Scientist: The target is a bacterial GNAT family N-acetyltransferase: MIKTIGGTPYNSEIRMQKCTHYSEWEMAKKLRNTYFFDPLGLEDPYTWTFNHNDHVHLCLYHGVEMIGYAHIQLWPDHRAALRIFVINESHRKKGFGSQFLHLCERWLKTQGVQCLHDEARIDAVKFYRQNGYVEMPFQDPSGEPPSLEDVAMGKKL

The starting design is a minibinder of 74 residues: SAKERFIKAIRKAYKRKHGKELSEEDARKLLEEVFEELYERFGISFEDVDEKNEVQMFWAMKTAAKRARRYKPR

Predicted starting complex, target first:
């Protein structure tokens, strides 16, 4: 059965949930390393966030398969940062990215978040713009300076 | 040392992207170029990147590693 959200057809078996199970944590670590840390030759210093109140780790499922992962940090002043957002490569360009982002935004809204920030790679800027994000400089409360390479983007939720 | 950690990160990122070794001399040159830009844009010097400030340290290492992936030695 094909259903529509926001005018885009997608499989109704798509669901998002918090990562809570050992197998979900192991897959999250794998996706984080595969797409973000291994290419840079760096070890992931942030797995401690799996057990921290200000960090939310979200799994996207298609049926029984985990096909996506997001790491969001909740900030003061009704803001949040999308630290990692990934769809498994074999499932890309099928609308899953926009669907997952929409699910994240709806959930964040229920948490009182009014603005979601992201530092987008140049090749992802179009994706975020298509989903209502604009260039939006921000101050990271953790003290992390702005990226030299990425574009600071944000969306009011 | 912090400098040695940066050199190691740069050389590792370069090798993973390009499949060949970047010399230590070129890695040091790249590190200098990165911090010149960081200082010009954000006022961040190498001396400001304290080994005890892990957020800033990792951020700077990530920045240098990303530059290594597109670096072309002369």
């Amino acid at each position: 059965m094909i259903k529509t959200i926001g005018g885009t057809p997608y499989n109704s078996e798509i669901r998002m949930q918090k990562c809570t199970h050992y197998s979900e944590w192991e897959m999250a670590k794998k996706l984080r390393n595969t797409y973000f840390f291994d290419p840079l030759g760096l070890e992931d210093p942030y797995t401690w966030t799996f057990n921290h109140n200000d960090h939310v780790h979200l799994c996207l499922y298609h049926g029984v398969e985990m096909i996506g992962y997001a790491h969001i940090q909740l900030w003061p002043d009704h803001r949040a940062a999308l630290r990692i957002f990934v769809i498994n490569e074999s499932h890309r360009k099928k609308g899953f990215g926009s669907q997952f982002l929409h699910l994240c935004e709806r959930w964040l809204k229920t948490q009182g978040v009014q603005c979601l920030h992201d530092e987008a790679r140049i090749d992802a800027v179009k994706f975020y713009r298509q989903n209502g994000y604009v260039e939006m400089p921000f101050q990271d409360p953790s003290g992390e300076p702005p990226s030299l390479e990425d574009v600071a983007m944000g969306k009011k939720l | 040392s912090a400098k040695e950690r940066f050199i190691k990160a740069i050389r590792k990122a370069y090798k993973r992207k390009h499949g060949k070794e970047l010399s230590e001399e070129d890695a040091r040159k790249l590190l200098e170029e990165v911090f010149e830009e960081l200082y010009e844009r954000f006022g961040i010097s190498f001396e400001d990147v304290d080994e005890k400030n892990e957020v800033q340290m990792f951020w700077a290492m990530k920045t240098a590693a990303k530059r290594a992936r597109r670096y072309k030695p002369r």

Where do they meet?

Colleague: Mainly along two stretches of the target. One, from F37 to Y46, runs from a helix into a loop and offers the hydrophobic L40 and L42. The other is a loop in which P145, P146 and L148 lie among the acidic E144, E149 and D150. The binder's helix 1 faces the first stretch, helix 2 faces the second, and helix 3 spans both. All structures and binding changes here are computed predictions, not measurements.

Scientist: With the starting design as our template, what does R70F in helix 3 do?

Colleague: It leaves predicted binding about the same. R70 forms a salt bridge with the target's E149, whereas phenylalanine finds no lasting partner, and the binder's R69 stops resting against target P39. That salt bridge seems dispensable, perhaps because the binder's R67 also pairs with E149.

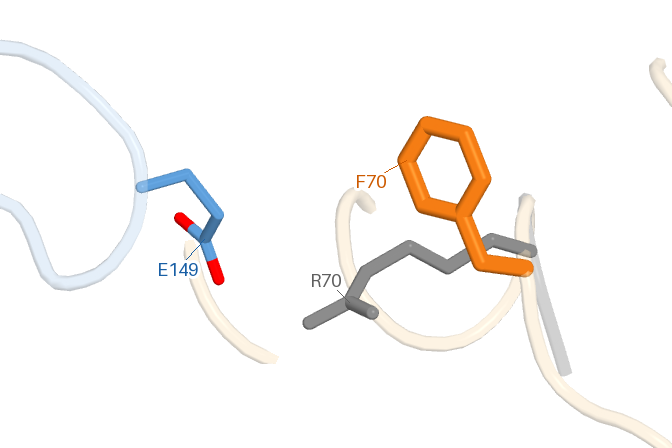
R70F beside target E149, with the old side chain in gray, the new one in orange and the target in blue. In every panel, a dashed line is a polar contact in that particular model; a bond that most other predictions lack is treated as absent in the text.

Scientist: What about K12R, in helix 1?

Colleague: The variant is level with the template in silico. Both side chains are long and positive, and both lie against the target's G41, so the chemistry hardly changes.

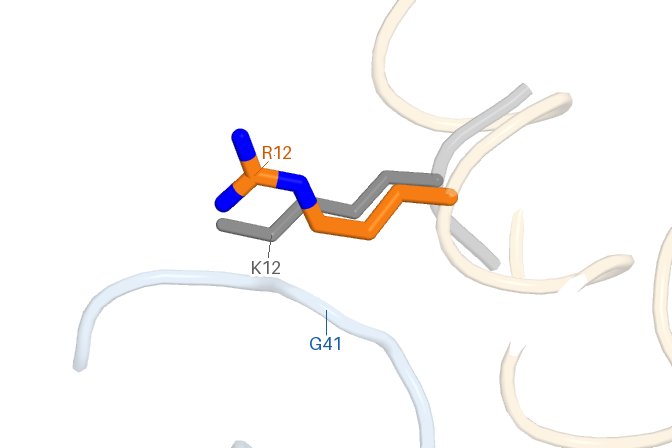
K12R beside target G41.

Scientist: And F42M, in helix 2?

Colleague: It is an equivalent predicted binder. Phenylalanine covers the target's P146 and L148, and the flexible methionine keeps both while reaching P145. Elsewhere, binder I44 loses P145 and binder R16 gains a salt bridge to target D38. The rearrangement brings no net advantage.

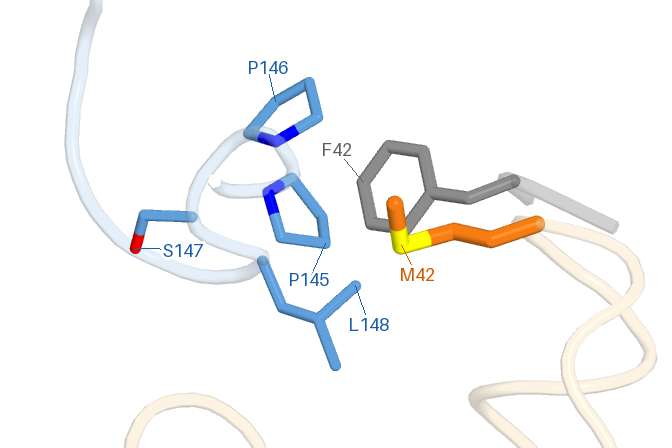
F42M with target P145, P146, S147 and L148.

Scientist: How does F42Y compare?

Colleague: By the score, it ties with the template. Tyrosine preserves the ring's contacts with target P146 and L148 and adds a hydrogen bond to the P146 backbone. Such a bond may only repay the cost of taking polar groups away from water.

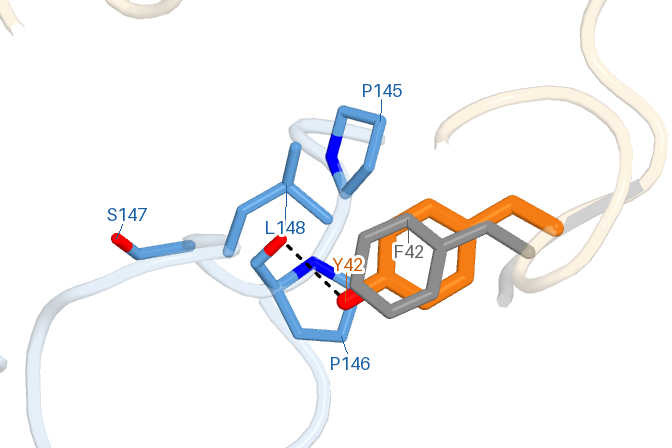
F42Y with the target loop from P145 to L148.

Scientist: What happens with K62M, in helix 3?

Colleague: That edit is predicted to diminish binding. Lysine makes a salt bridge with the target's E144, while methionine, similar in shape but uncharged, leans on target L42 instead. Hydrophobic contact apparently cannot replace a positive charge beside this acidic loop, and K62 stays.

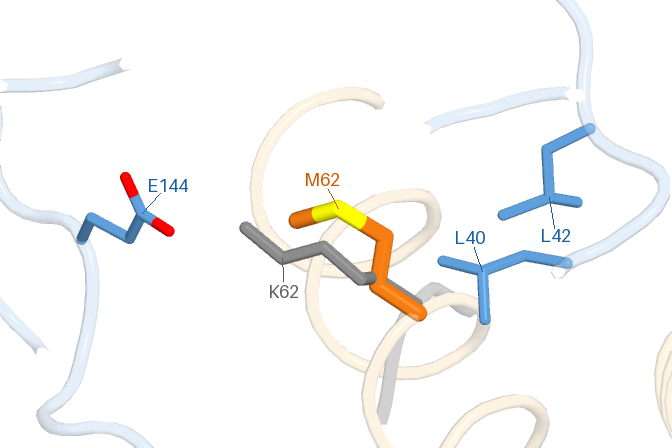
K62M among target L40, L42 and E144.

Scientist: Back in helix 2, what about F42Q?

Colleague: Predicted binding holds steady. Glutamine gives up the ring's nonpolar contacts with target P146 and L148 but donates a hydrogen bond to the P146 backbone. The position seems to accept either way of meeting the loop.

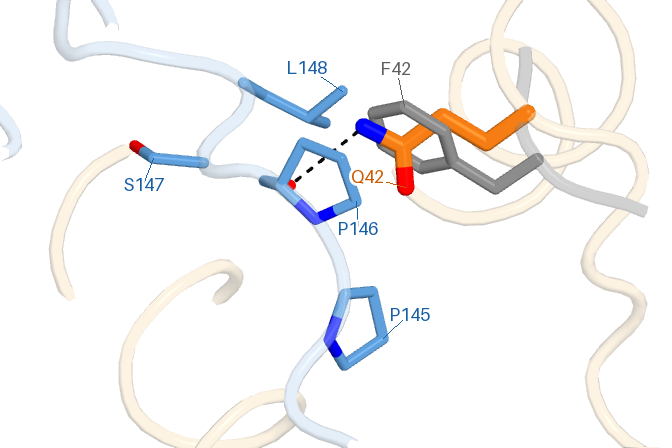
F42Q alongside target P145, P146, S147 and L148.

Scientist: And E37I, in the same helix?

Colleague: It performs much like the template in silico. Glutamate already touches the target's L148, and so does isoleucine. A hydrophobic side chain looks a natural match for leucine, but it picks up no new partner.

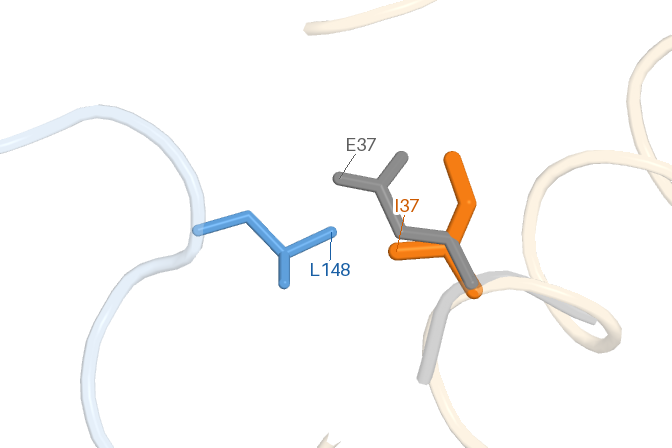
E37I beside target L148.

Scientist: What does F58N do in helix 3?

Colleague: It makes little difference to predicted binding. Phenylalanine spreads across the target's F37, L42, P45 and Y46, and the small, polar asparagine retains only P45. The binder's M61 comes into contact with L42, which may compensate, though the contacts don't fully explain the tolerance.

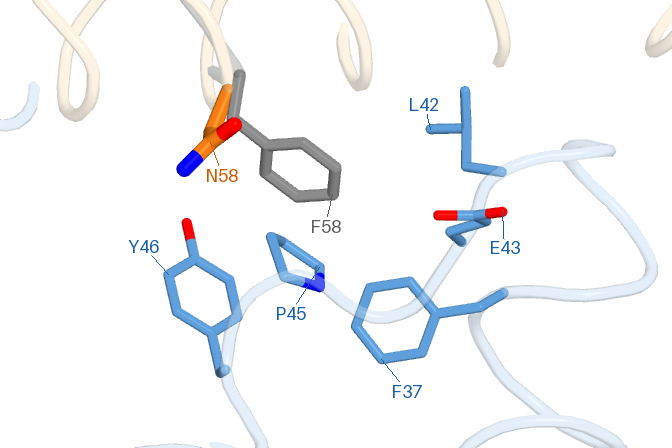
F58N with target F37, L42, E43, P45 and Y46.

Scientist: How about Q56L, also in helix 3?

Colleague: This edit is predicted to boost binding. Glutamine only grazes the target's P145, whereas leucine settles against it, and binder K62 gains contact with target L42. Proline's ring is a nonpolar surface, which probably suits leucine better than an amide. The Q56L variant becomes the template.

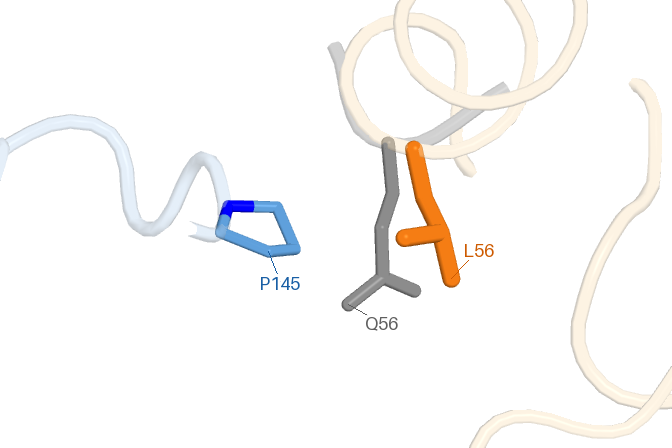
Q56L beside target P145.

Scientist: What if that position then changes again, with L56M?

Colleague: The variant is comparable to the new template by the score. Methionine also sits against target P145, although binder K62 slips away from target L42. This suggests that covering the proline matters more than the exact shape doing it. L56 is retained.

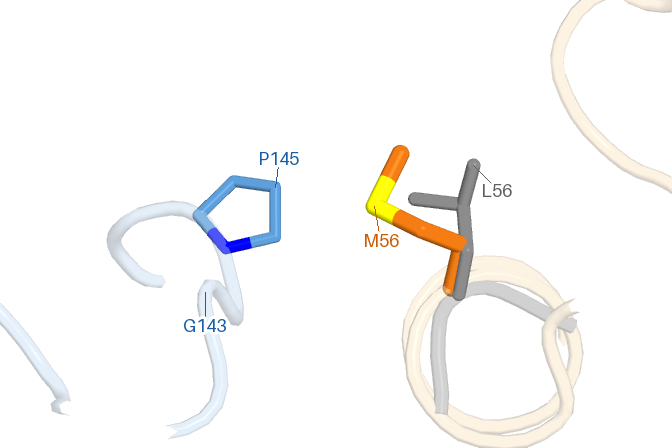
L56M with target G143 and P145.

Scientist: And A13L, in helix 1?

Colleague: It is a far poorer predicted binder. Alanine nestles against the target's L40, but with leucine the binder cannot be placed reliably, so there are no new contacts to interpret. A plausible reason is that the helix approaches too closely to fit a bulky side chain. A13 stays.

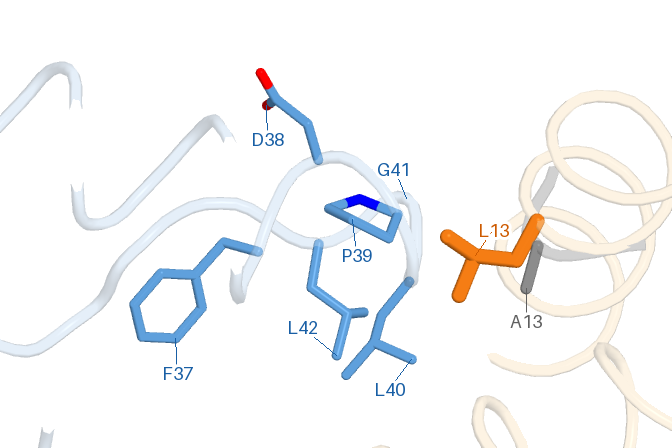
A13L laid onto the template's pose, with target residues F37 to L42.

Scientist: What about I44W, in the loop after helix 2?

Colleague: Predicted binding is essentially unchanged. Tryptophan takes over isoleucine's contact with target P145. Around it, binder W59 gains target L148, while binder R16, L38 and F42 lose touch with target G41, L148 and P146, respectively. The larger ring appears to fit, without benefit.

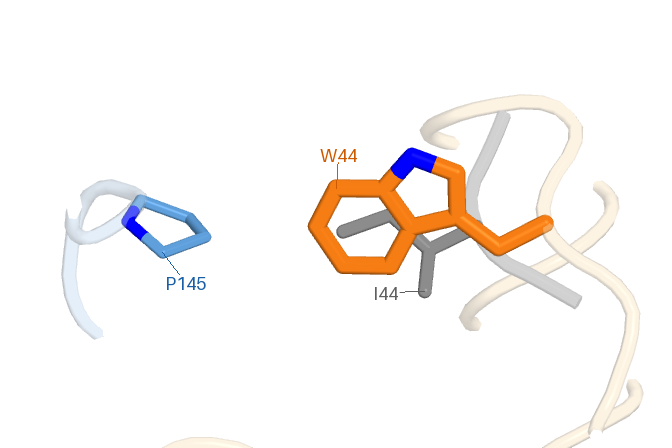
I44W beside target P145.

Scientist: How does R41A in helix 2 fare?

Colleague: It matches the template in silico. Arginine lies along the target's L148, which alanine scarcely reaches. Binder W59 gains a hydrogen bond to the backbone of target P146, and binder K62 loses target L42. The long side chain seems unnecessary, perhaps because other binder residues also surround L148.

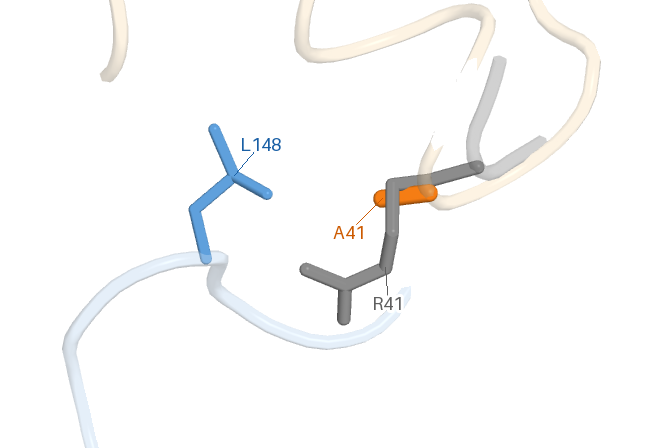
R41A beside target L148.

Scientist: And K12L, in helix 1?

Colleague: That variant outperforms the template in silico. Leucine meets the target's G41 just as lysine does, and binder R16 loses its contact with that glycine, so the contacts alone don't explain the gain. Glycine leaves its backbone exposed, and a compact nonpolar side chain may cover it better than lysine or arginine. The template now carries K12L and Q56L.

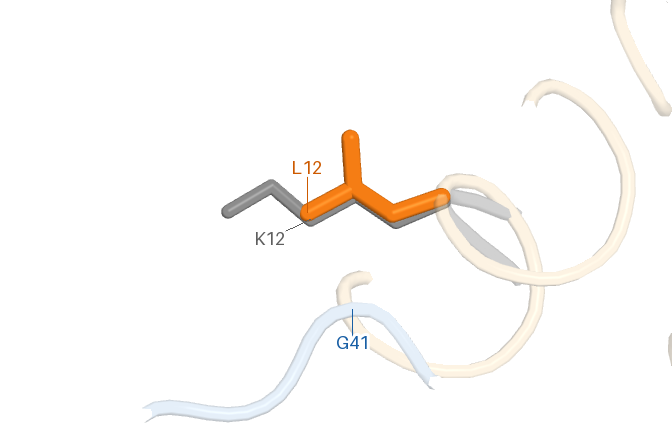
K12L beside target G41.

Scientist: What does I44A do in the binder's loop?

Colleague: It is predicted to diminish binding sharply. Isoleucine reaches target P145, but alanine keeps no stable hold on the target, and binder L38 loses target L148. Binder F42 picks up P145, and binder W59 gains L148 and a hydrogen bond to the P146 backbone, yet these don't make up the loss. Since tryptophan is tolerated, the position probably needs hydrophobic bulk, to meet the proline or to support the binder's own loop. I44 stays.

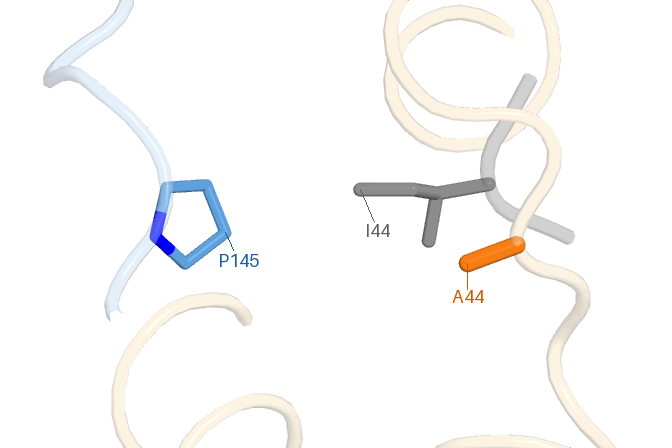
I44A beside target P145.

Scientist: What about K62Y, in helix 3?

Colleague: It is inferior by the score. Lysine touches target L42 and pairs with E144. Tyrosine instead contacts target F36, L40 and D150, with a hydrogen bond to D150, while binder R69 stops resting against target P39. As with methionine, new contacts from an uncharged residue seem a poor exchange for lysine, so the template keeps K62.

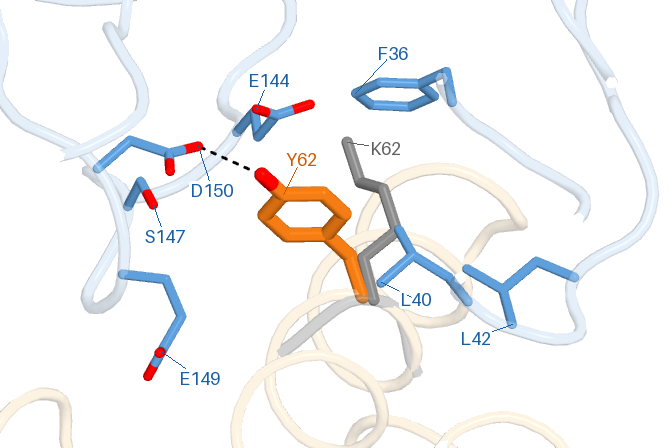
K62Y among target F36, L40, L42, E144 and D150.

Scientist: And V55K, in the same helix?

Colleague: It is neither a better nor a poorer predicted binder. Valine rests against the target's E144, whereas lysine forms a hydrogen bond to target S142. Binder K62 also loses its salt bridge to E144 at no evident cost, so that pairing alone may not explain the preference for K62. Positive charge near the acidic loop could be what counts, or the new hydrogen bond may compensate. V55 is retained.

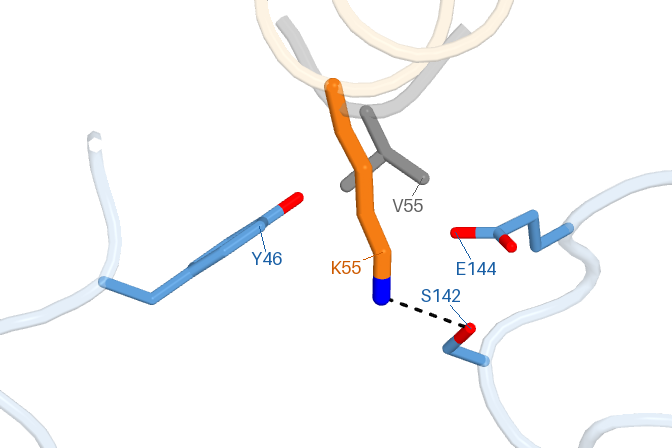
V55K with target Y46, S142 and E144.

Scientist: Which design comes out best overall?

Colleague: The one carrying K12L and Q56L, a better predicted binder than the start, with a confidently modelled interface: SAKERFIKAIRLAYKRKHGKELSEEDARKLLEEVFEELYERFGISFEDVDEKNEVLMFWAMKTAAKRARRYKPR

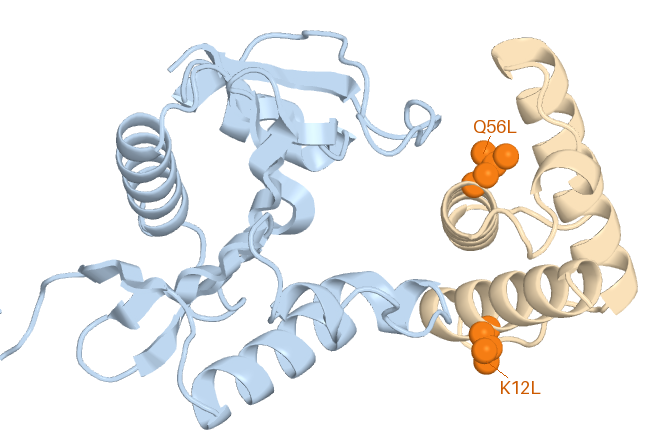
The whole final complex, with the target in pale blue, the binder in pale orange and the side chains from K12L and Q56L as orange spheres.

Scientist: So what does this target want from a binder?

Colleague: The predictions favor nonpolar cover for the target's P145, from leucine or methionine at binder position 56 and a sizeable hydrophobic residue such as isoleucine at 44. Against the target's L40 and G41, they favor a small alanine at 13 and leucine at 12. At 62, between target L42 and the acidic loop, they prefer lysine.

In the modelled complex, binder W59 also holds target P145, R16 and R69 bond to the target backbone at D38 and P39, and K66 and R67 pair with target D150 and E149, though no edit tests these residues. Binder positions 37, 41, 42, 55, 58 and 70 tolerate the individual edits tried, so a visible contact need not be an essential one. The changes the predictions argue against are adding bulk at 13, trimming 44 to alanine and replacing the lysine at 62 with an uncharged side chain, even one that touches more of the target.